Designing a minibinder against a lactoylglutathione lyase family enzyme

The target was a catechol 2,3-dioxygenase-like enzyme of the lactoylglutathione lyase family, from Actinomycetes. Its binding site was a patch of strands bordered by loops, and the binder was a helical protein of 91 residues.

Target sequence: MNPQPRFTLAATTLDAPDAHELAQFYQGLLGWPMRKVEPGWVEIAPPDGSPGLSFQTEPLFARPRWPSTRSEQQMMMHLDIEVNDLSSAVEHALALGATVADFQPQDDVRVLFDPAGHPFCLFVRTGPSA

Starting binder: SRRERVERLQREIREALAAGDAQRALDLLVQAFRASPFPPSLTLQYSQTYERYQLEKAEGLSPAEVLADFAEVLRQFEAIFAEAERRERRQ

Predicted starting complex, target first:
Amino acid sequence: MNPQPRFTLAATTLDAPDAHELAQFYQGLLGWPMRKVEPGWVEIAPPDGSPGLSFQTEPLFARPRWPSTRSEQQMMMHLDIEVNDLSSAVEHALALGATVADFQPQDDVRVLFDPAGHPFCLFVRTGPSA
Amino acid sequence: SRRERVERLQREIREALAAGDAQRALDLLVQAFRASPFPPSLTLQYSQTYERYQLEKAEGLSPAEVLADFAEVLRQFEAIFAEAERRERRQ
């Protein structure tokens, strides 16, 4: 019986106009140290060895549209980040350079954009198991 | 009860869609989201779809042309609510 191949998720990679500047935003947001800094490539990761984020300079990067129209490229991926206090976390993200979406349909979630324009969510868990 | 309110809103949304009343369907979706917690990914889809509708409405597109995007949000909302009810009955 052949063993199944082993897979380990190393990171999620975000494109940016400047990888270092976007990495500084997420370093400030998440408190994760930089693990590698090269021209056009930065890695951050939690100290415990969990998968981190990587940032790649893309010379043709265009700020994602929000909203995108029907004929435009649609959002494909975003980050969901659990926090312990939503208003404090949003305030922290804004101080680092994030912005917020105009329409926020839920009280326990906030839709934001990082400085390069990637959408992401901050949220607190609610309900019986939270 | 919250369950009864969400079920009523789901019925009203389906009725508004069948009647072709896209503005009413969208207004009811806002109420349904506020009545129930959803996972963050559905919230983001709805946030963008609502902002797209407002942009396209201001540019003269009909609510019906935009409302197809909400069909998937509504389907996911209904599926998440039904799964939560099944889990409650088992507990």

The target's strands presented D80, V109, V111, P119, C121 and F123. One loop supplied W66 through R70, and another D102 through Q106. The binder laid its third helix across this surface, with its second and fourth helices touching the edges. Each variant was made from the best design so far, the template, and compared with it. All structures and binding effects were computed, not measured, and could be mistaken.

The first edit, E51A, shortened a third-helix glutamate that hydrogen-bonded to the target's W66 and to the backbone of D102 and F103. In the prediction, E51A appeared to impair binding. The variant could not be placed reliably on the target. Those bonds were probably worth more than any relief from the nearby negative charge of D102.

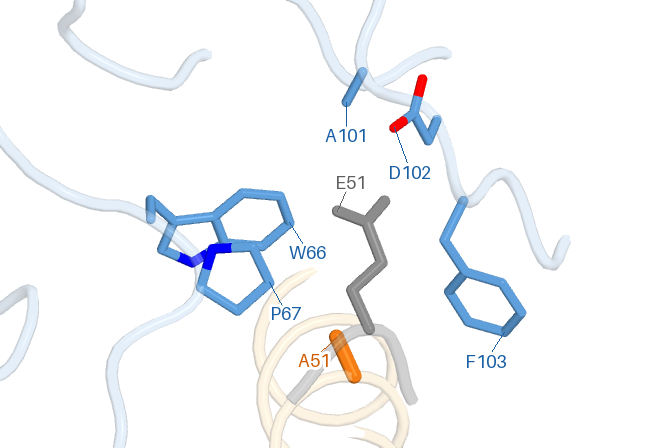
E51A, with the old side chain in gray, the new one in orange, and target residues including W66, D102 and F103 in blue. Throughout, dashed lines are the polar contacts of just the one model drawn; some don't hold up in repeat predictions, and the text doesn't count them.

T43L changed a third-helix threonine nestled against target P105, Q106 and V109. Introducing it brought a decline in predicted binding. No dependable pose emerged, but I suspect leucine was too long for the space.

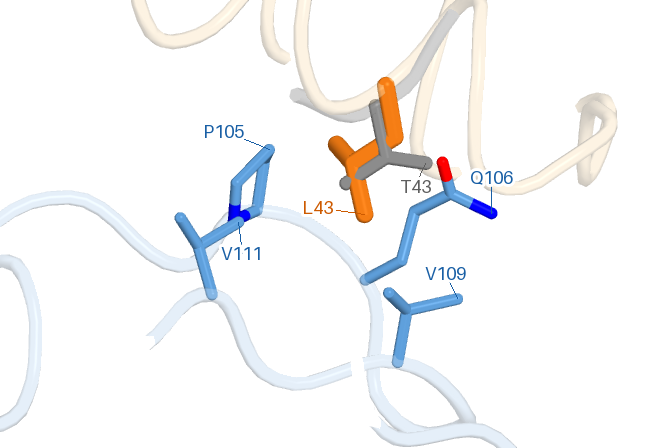
T43L beside target P105, Q106, V109 and V111.

Q48I replaced a third-helix glutamine that lay against target W66 and P67 and hydrogen-bonded to S68. As I read the prediction, it was a loss for binding. The binder's placement became uncertain, so I could only guess that a branched hydrocarbon suited this partly polar loop poorly.

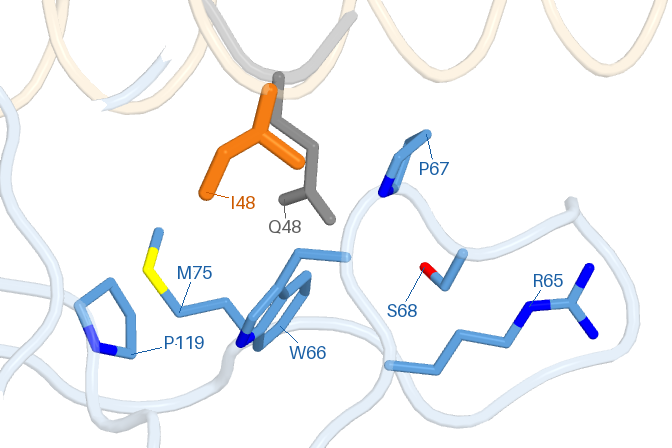
Q48I with target W66, P67 and S68.

S47T and Y50I came together on the third helix, where the serine bonded to the backbone of target F103 and the tyrosine leaned on the same residue. After these edits, the expected affinity was lower. There was no trustworthy structure to inspect. Both added a branch near the backbone, which might have disturbed the fit around F103, but either could have been responsible.

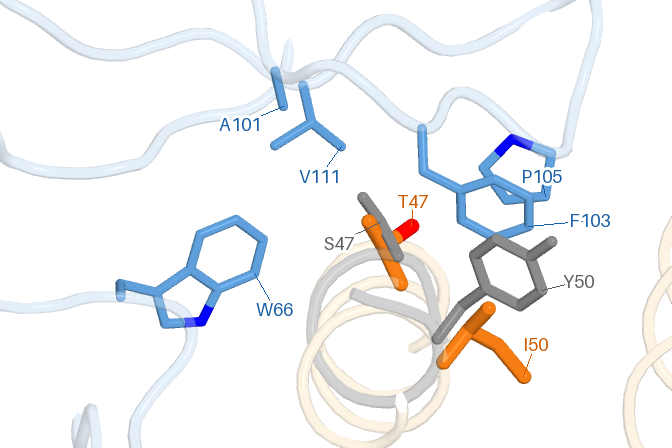
S47T and Y50I near target F103 and P105.

P40V exchanged the proline at the start of the third helix, which rested on target F123. Following the edit, the complex was predicted to be less stable, and its geometry was unresolved. Proline often sits well in a helix's first turn, and its rigid ring may have shaped this contact.

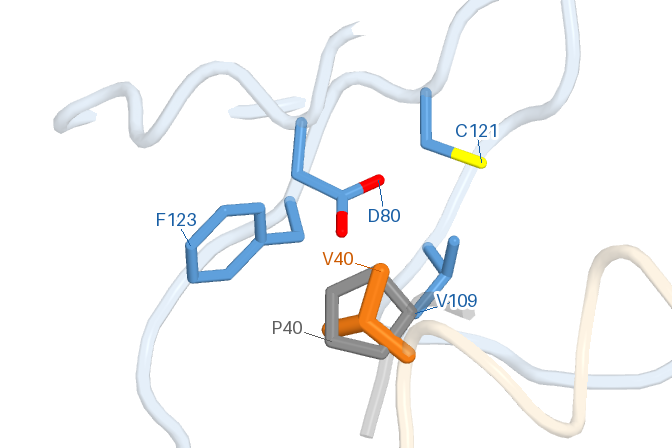
P40V facing target D80, V109, C121 and F123.

P37R altered a binder loop residue with no lasting target contact, while Q48E put a charge on the glutamine bonded to target S68. The pair appeared to have little effect on modelled binding, and the template was kept. Binder E48 stayed against target W66 and P67 without the S68 bonds, and binder R37 gained a hydrogen bond to target T126. A gain may have offset a loss, or neither may have mattered much.

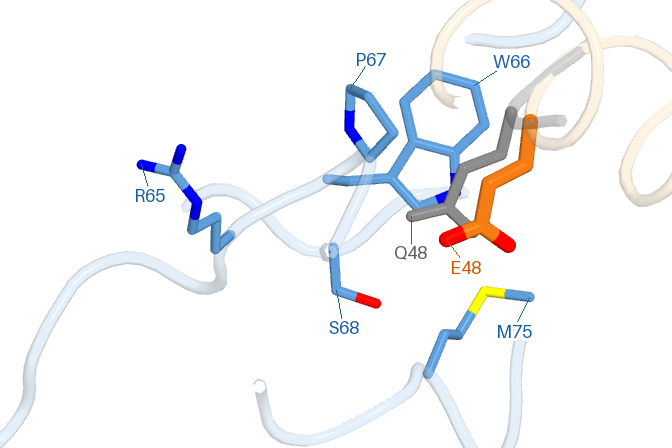
Q48E alongside target W66, P67 and S68.

T43V swapped a hydroxyl for a methyl on the threonine touching target P105, Q106 and V109. What came of it was an improvement in predicted binding, and this variant became the template. Valine kept the same neighbors, and the backbone of binder F38 gained a hydrogen bond to target Q106. Taken with leucine's result, this suggested a small hydrophobic recess with little room to spare.

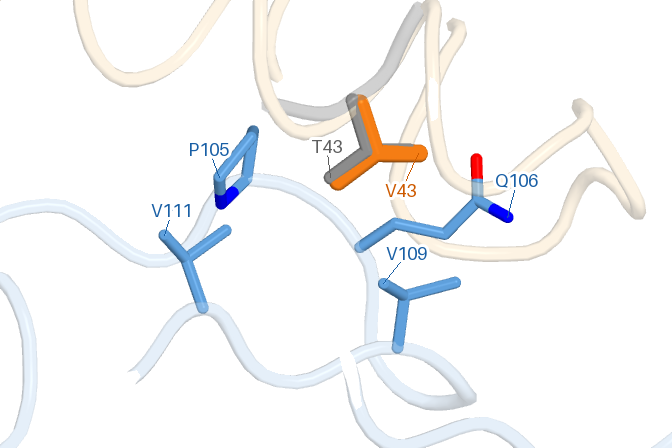
T43V among target P105, Q106, V109 and V111.

P40K replaced the proline, which in this template touched target D80, C121 and F123. I read the result as a large loss for computed binding. No reliable arrangement was found. Lysine might in principle have paired with D80, but a long, charged chain was apparently a poor substitute for the compact ring.

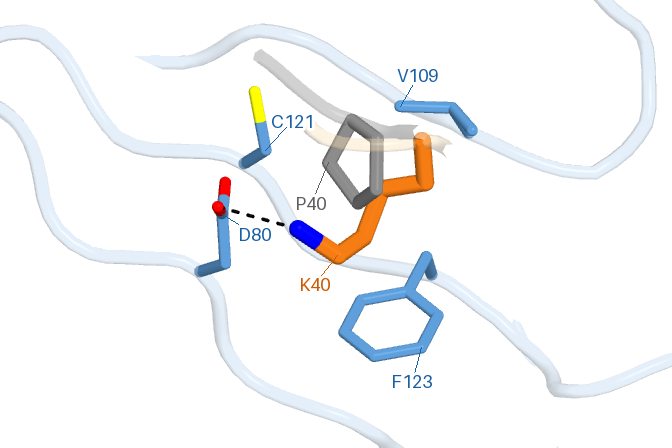
P40K near target D80, C121 and F123.

P40T put a small polar residue at the same spot over the target's strands. Afterward, the predicted affinity was much lower, again without a settled pose. With hydrophobic, charged and polar replacements all falling short, proline's own shape or backbone restraint seemed the likeliest requirement.

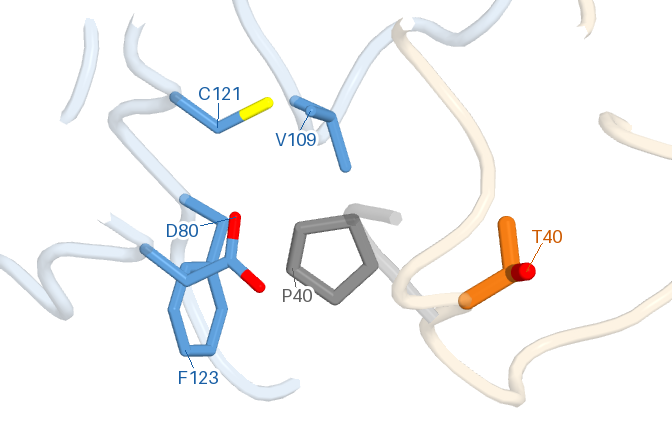
P40T, laid onto the earlier design's pose, with target D80, C121 and F123.

V30T introduced a hydroxyl on the second helix, where valine touched target F103. Following this edit, the modelled complex was far more stable, and it became the template, carrying T43V along. Threonine still met F103. Meanwhile, binder R34 gained hydrogen bonds to the backbone of target Q104 and P105, and binder R52 came against target R70. The benefit may have been indirect, with a polar residue of similar size helping R34 settle one helical turn away.

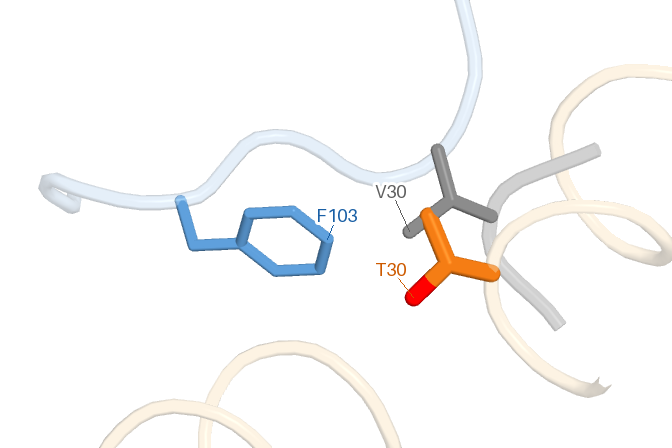
V30T next to target F103.

T30K placed a long, positive side chain at that contact with target F103. It appeared to impair predicted binding severely. Lysine still reached F103, but binder R34 lost its backbone partners and binder R52 lost a bond to target S68. Crowding or charge repulsion could have displaced R34.

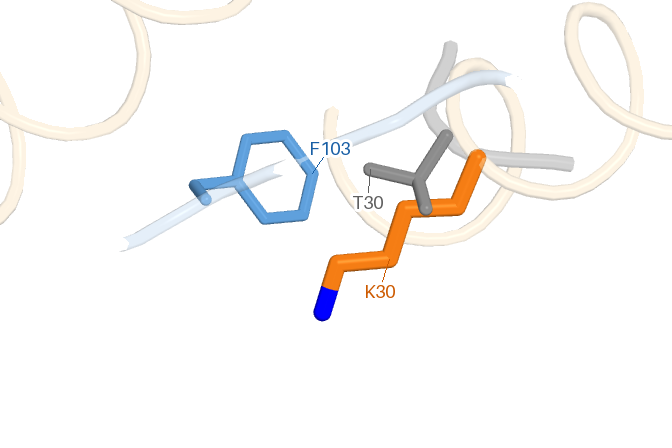
T30K next to target F103.

R34Y removed the arginine bonded to the backbone of target Q104 and P105, and Q48M removed the glutamine bonded to target S68. Introducing both gave a decline in computed binding. Tyrosine only grazed P105, while methionine kept target W66 and P67 and reached M75 and F113. The extra hydrophobic contact apparently did not repay the lost hydrogen bonds, though I could not divide the cost between the edits.

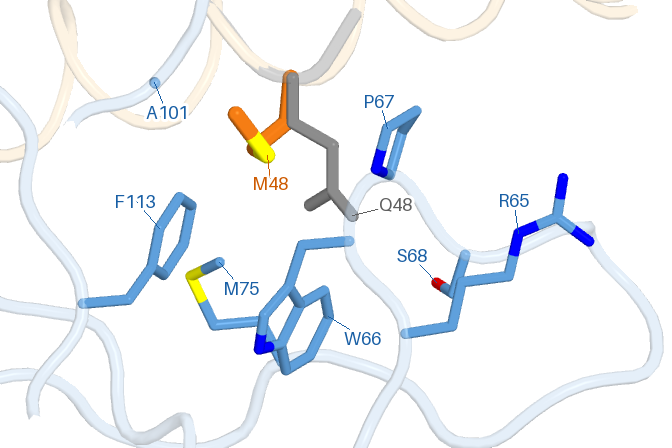
Q48M with target W66, P67, M75 and F113.

R52Y changed a third-helix arginine that lay along target P67 and R70 and hydrogen-bonded to S68 and Q74. To my eye, this was a heavy loss for predicted binding. Tyrosine touched target P67 and T69 but made none of those bonds, and the salt bridge from binder E56 to target R70 disappeared. Arginine's reach and hydrogen-bond donors seemed to outweigh its repulsion from R70.

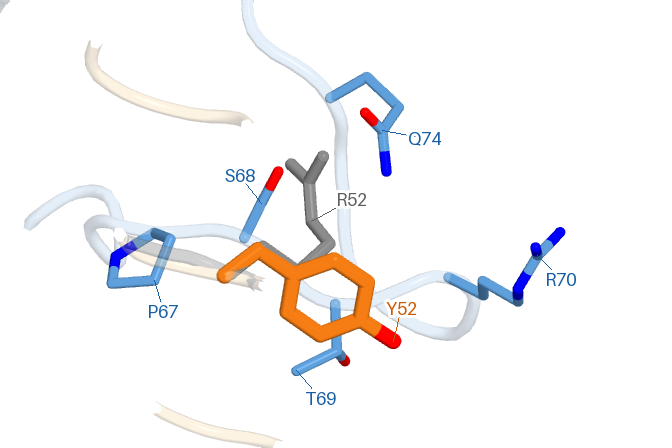
R52Y beside target P67, S68, T69, R70 and Q74.

S41N enlarged a serine early in the third helix that only brushed target H78 and D80. After the edit, the expected affinity was about the same, so the template stood. Asparagine made equally faint contact, consistent with a position that contributed little.

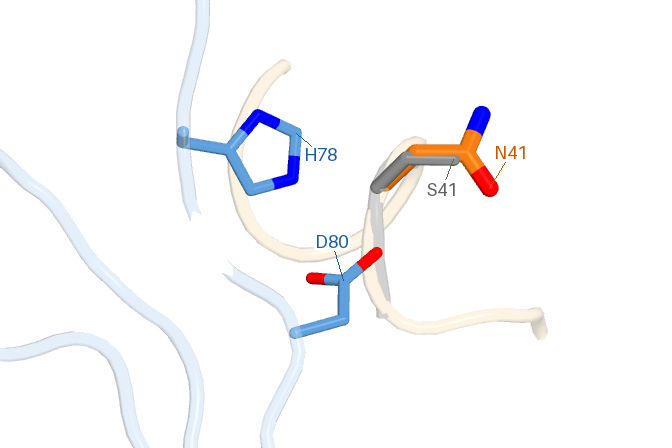
S41N near target H78 and D80.

L26A trimmed a second-helix leucine with no persistent target contact, and F38M changed the loop residue whose backbone bonded to target Q106. Following the pair, the complex was predicted to be more stable, and both entered the template. The backbone bond survived and binder P37 now rested on Q106, although binder F33 and S47 eased away from target P105. The loop may have seated better, but the contacts did not clearly explain the gain or assign it to either edit.

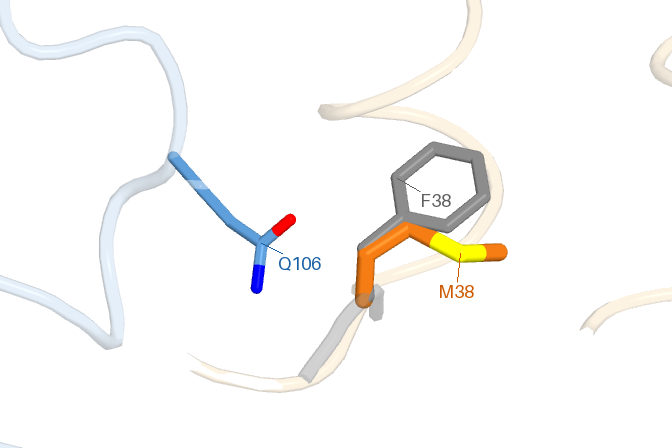
F38M beside target Q106.

Y46G stripped the third helix of a ring that covered target F103 and P105. It appeared to weaken modelled binding greatly. Glycine scarcely reached F103, and farther along, binder R52 lost bonds to target S68 and Q74. The missing aromatic surface and glycine's tendency to loosen helices probably both contributed.

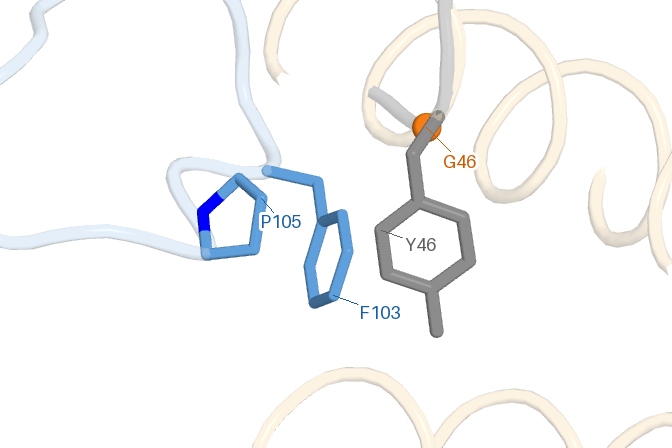
Y46G opposite target F103 and P105.

F33W enlarged a second-helix ring that skimmed target P105 and Q106, while Q48S shortened the glutamine against target W66, P67 and S68. Together they produced a steep decline in predicted binding. Tryptophan made closer contact and bonded to Q106, but serine kept only W66 and the S68 backbone, and binder T30 left target F103. The bulky ring may have shifted the binder, or the serine may have been too short; the pair could not distinguish these.

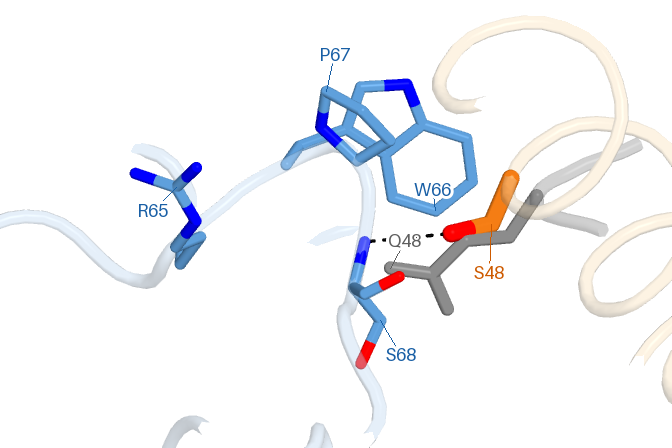
Q48S with target W66, P67 and S68.

V66S and A68E lay on the binder's fourth helix, where the valine just reached target R70 and the alanine had no regular partner. I saw the pair as a non-event for computed binding, and neither was retained. The new serine hydrogen-bonded to R70, while the glutamate stayed clear of the target. A bond at the rim, competing with water, probably added little.

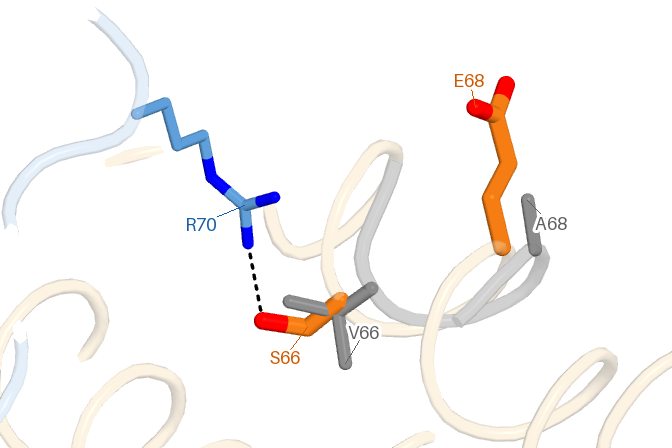
Binder edits V66S and A68E near target R70.

E51W put a large ring in place of the glutamate bonded to target W66 and the backbone of D102 and F103. After this edit, the predicted affinity was far lower. Tryptophan touched target P67 and D102 without making those bonds, and binder S47 and Q48 lost their holds on the target backbone. Since alanine had also fared worse, glutamate's hydrogen bonding seemed to matter more than filling space.

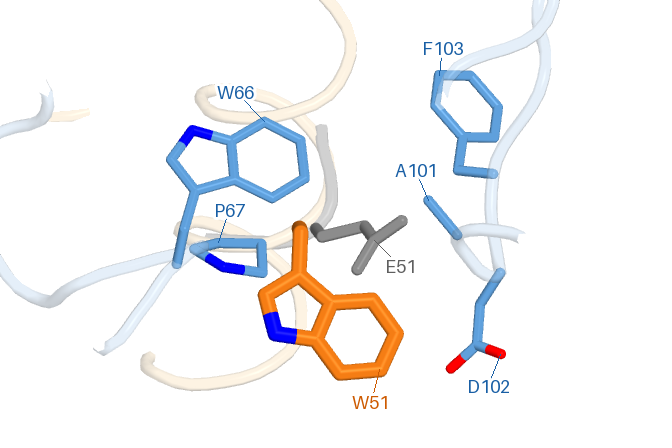
E51W among target W66, P67, D102 and F103.

The best design overall carried L26A, V30T, F38M and T43V, and its predicted binding ranked far above that of the start.

Final binder: SRRERVERLQREIREALAAGDAQRAADLLTQAFRASPMPPSLVLQYSQTYERYQLEKAEGLSPAEVLADFAEVLRQFEAIFAEAERRERRQ

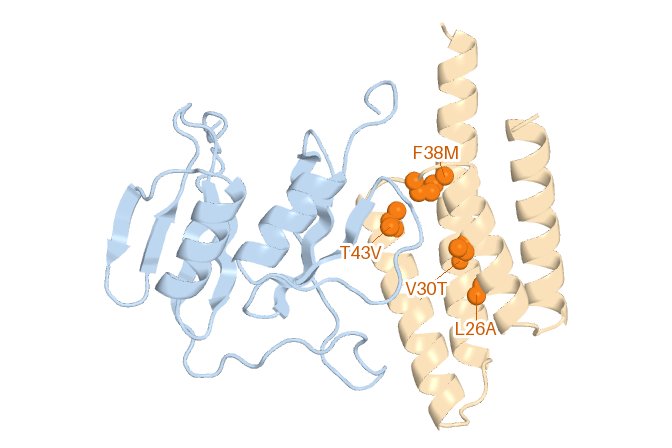
The final complex, with the target in pale blue, the binder in pale orange, and side chains that differ from the start as orange spheres.

For this target, the predictions favored a third helix with closely fitted nonpolar residues over the strands: proline at 40 and a compact valine at 43. Binder L44, never varied, lay among target W66, M75, H78, V111 and C121. Around target F103 and P105, they favored an aromatic ring at binder position 46 and a small polar threonine at 30. Binder R34, S47 and Y50 also engaged that loop and looked worth keeping, though they were changed only in paired edits.

The main polar anchors were binder E51, bonding to target W66 and the D102–F103 backbone, and binder R52, bonding to target S68 and Q74. Binder position 48 seemed to suit a long polar side chain, and binder E56, E65 and D69 surrounded target R70 with negative charge. Alanine at 26 and methionine at 38 were favored as a pair. The predictions argued against replacing the proline, lengthening the side chain at 43, putting lysine at 30, stripping the ring from 46, or trading the polar anchors for aromatic bulk, even where that removed a like charge.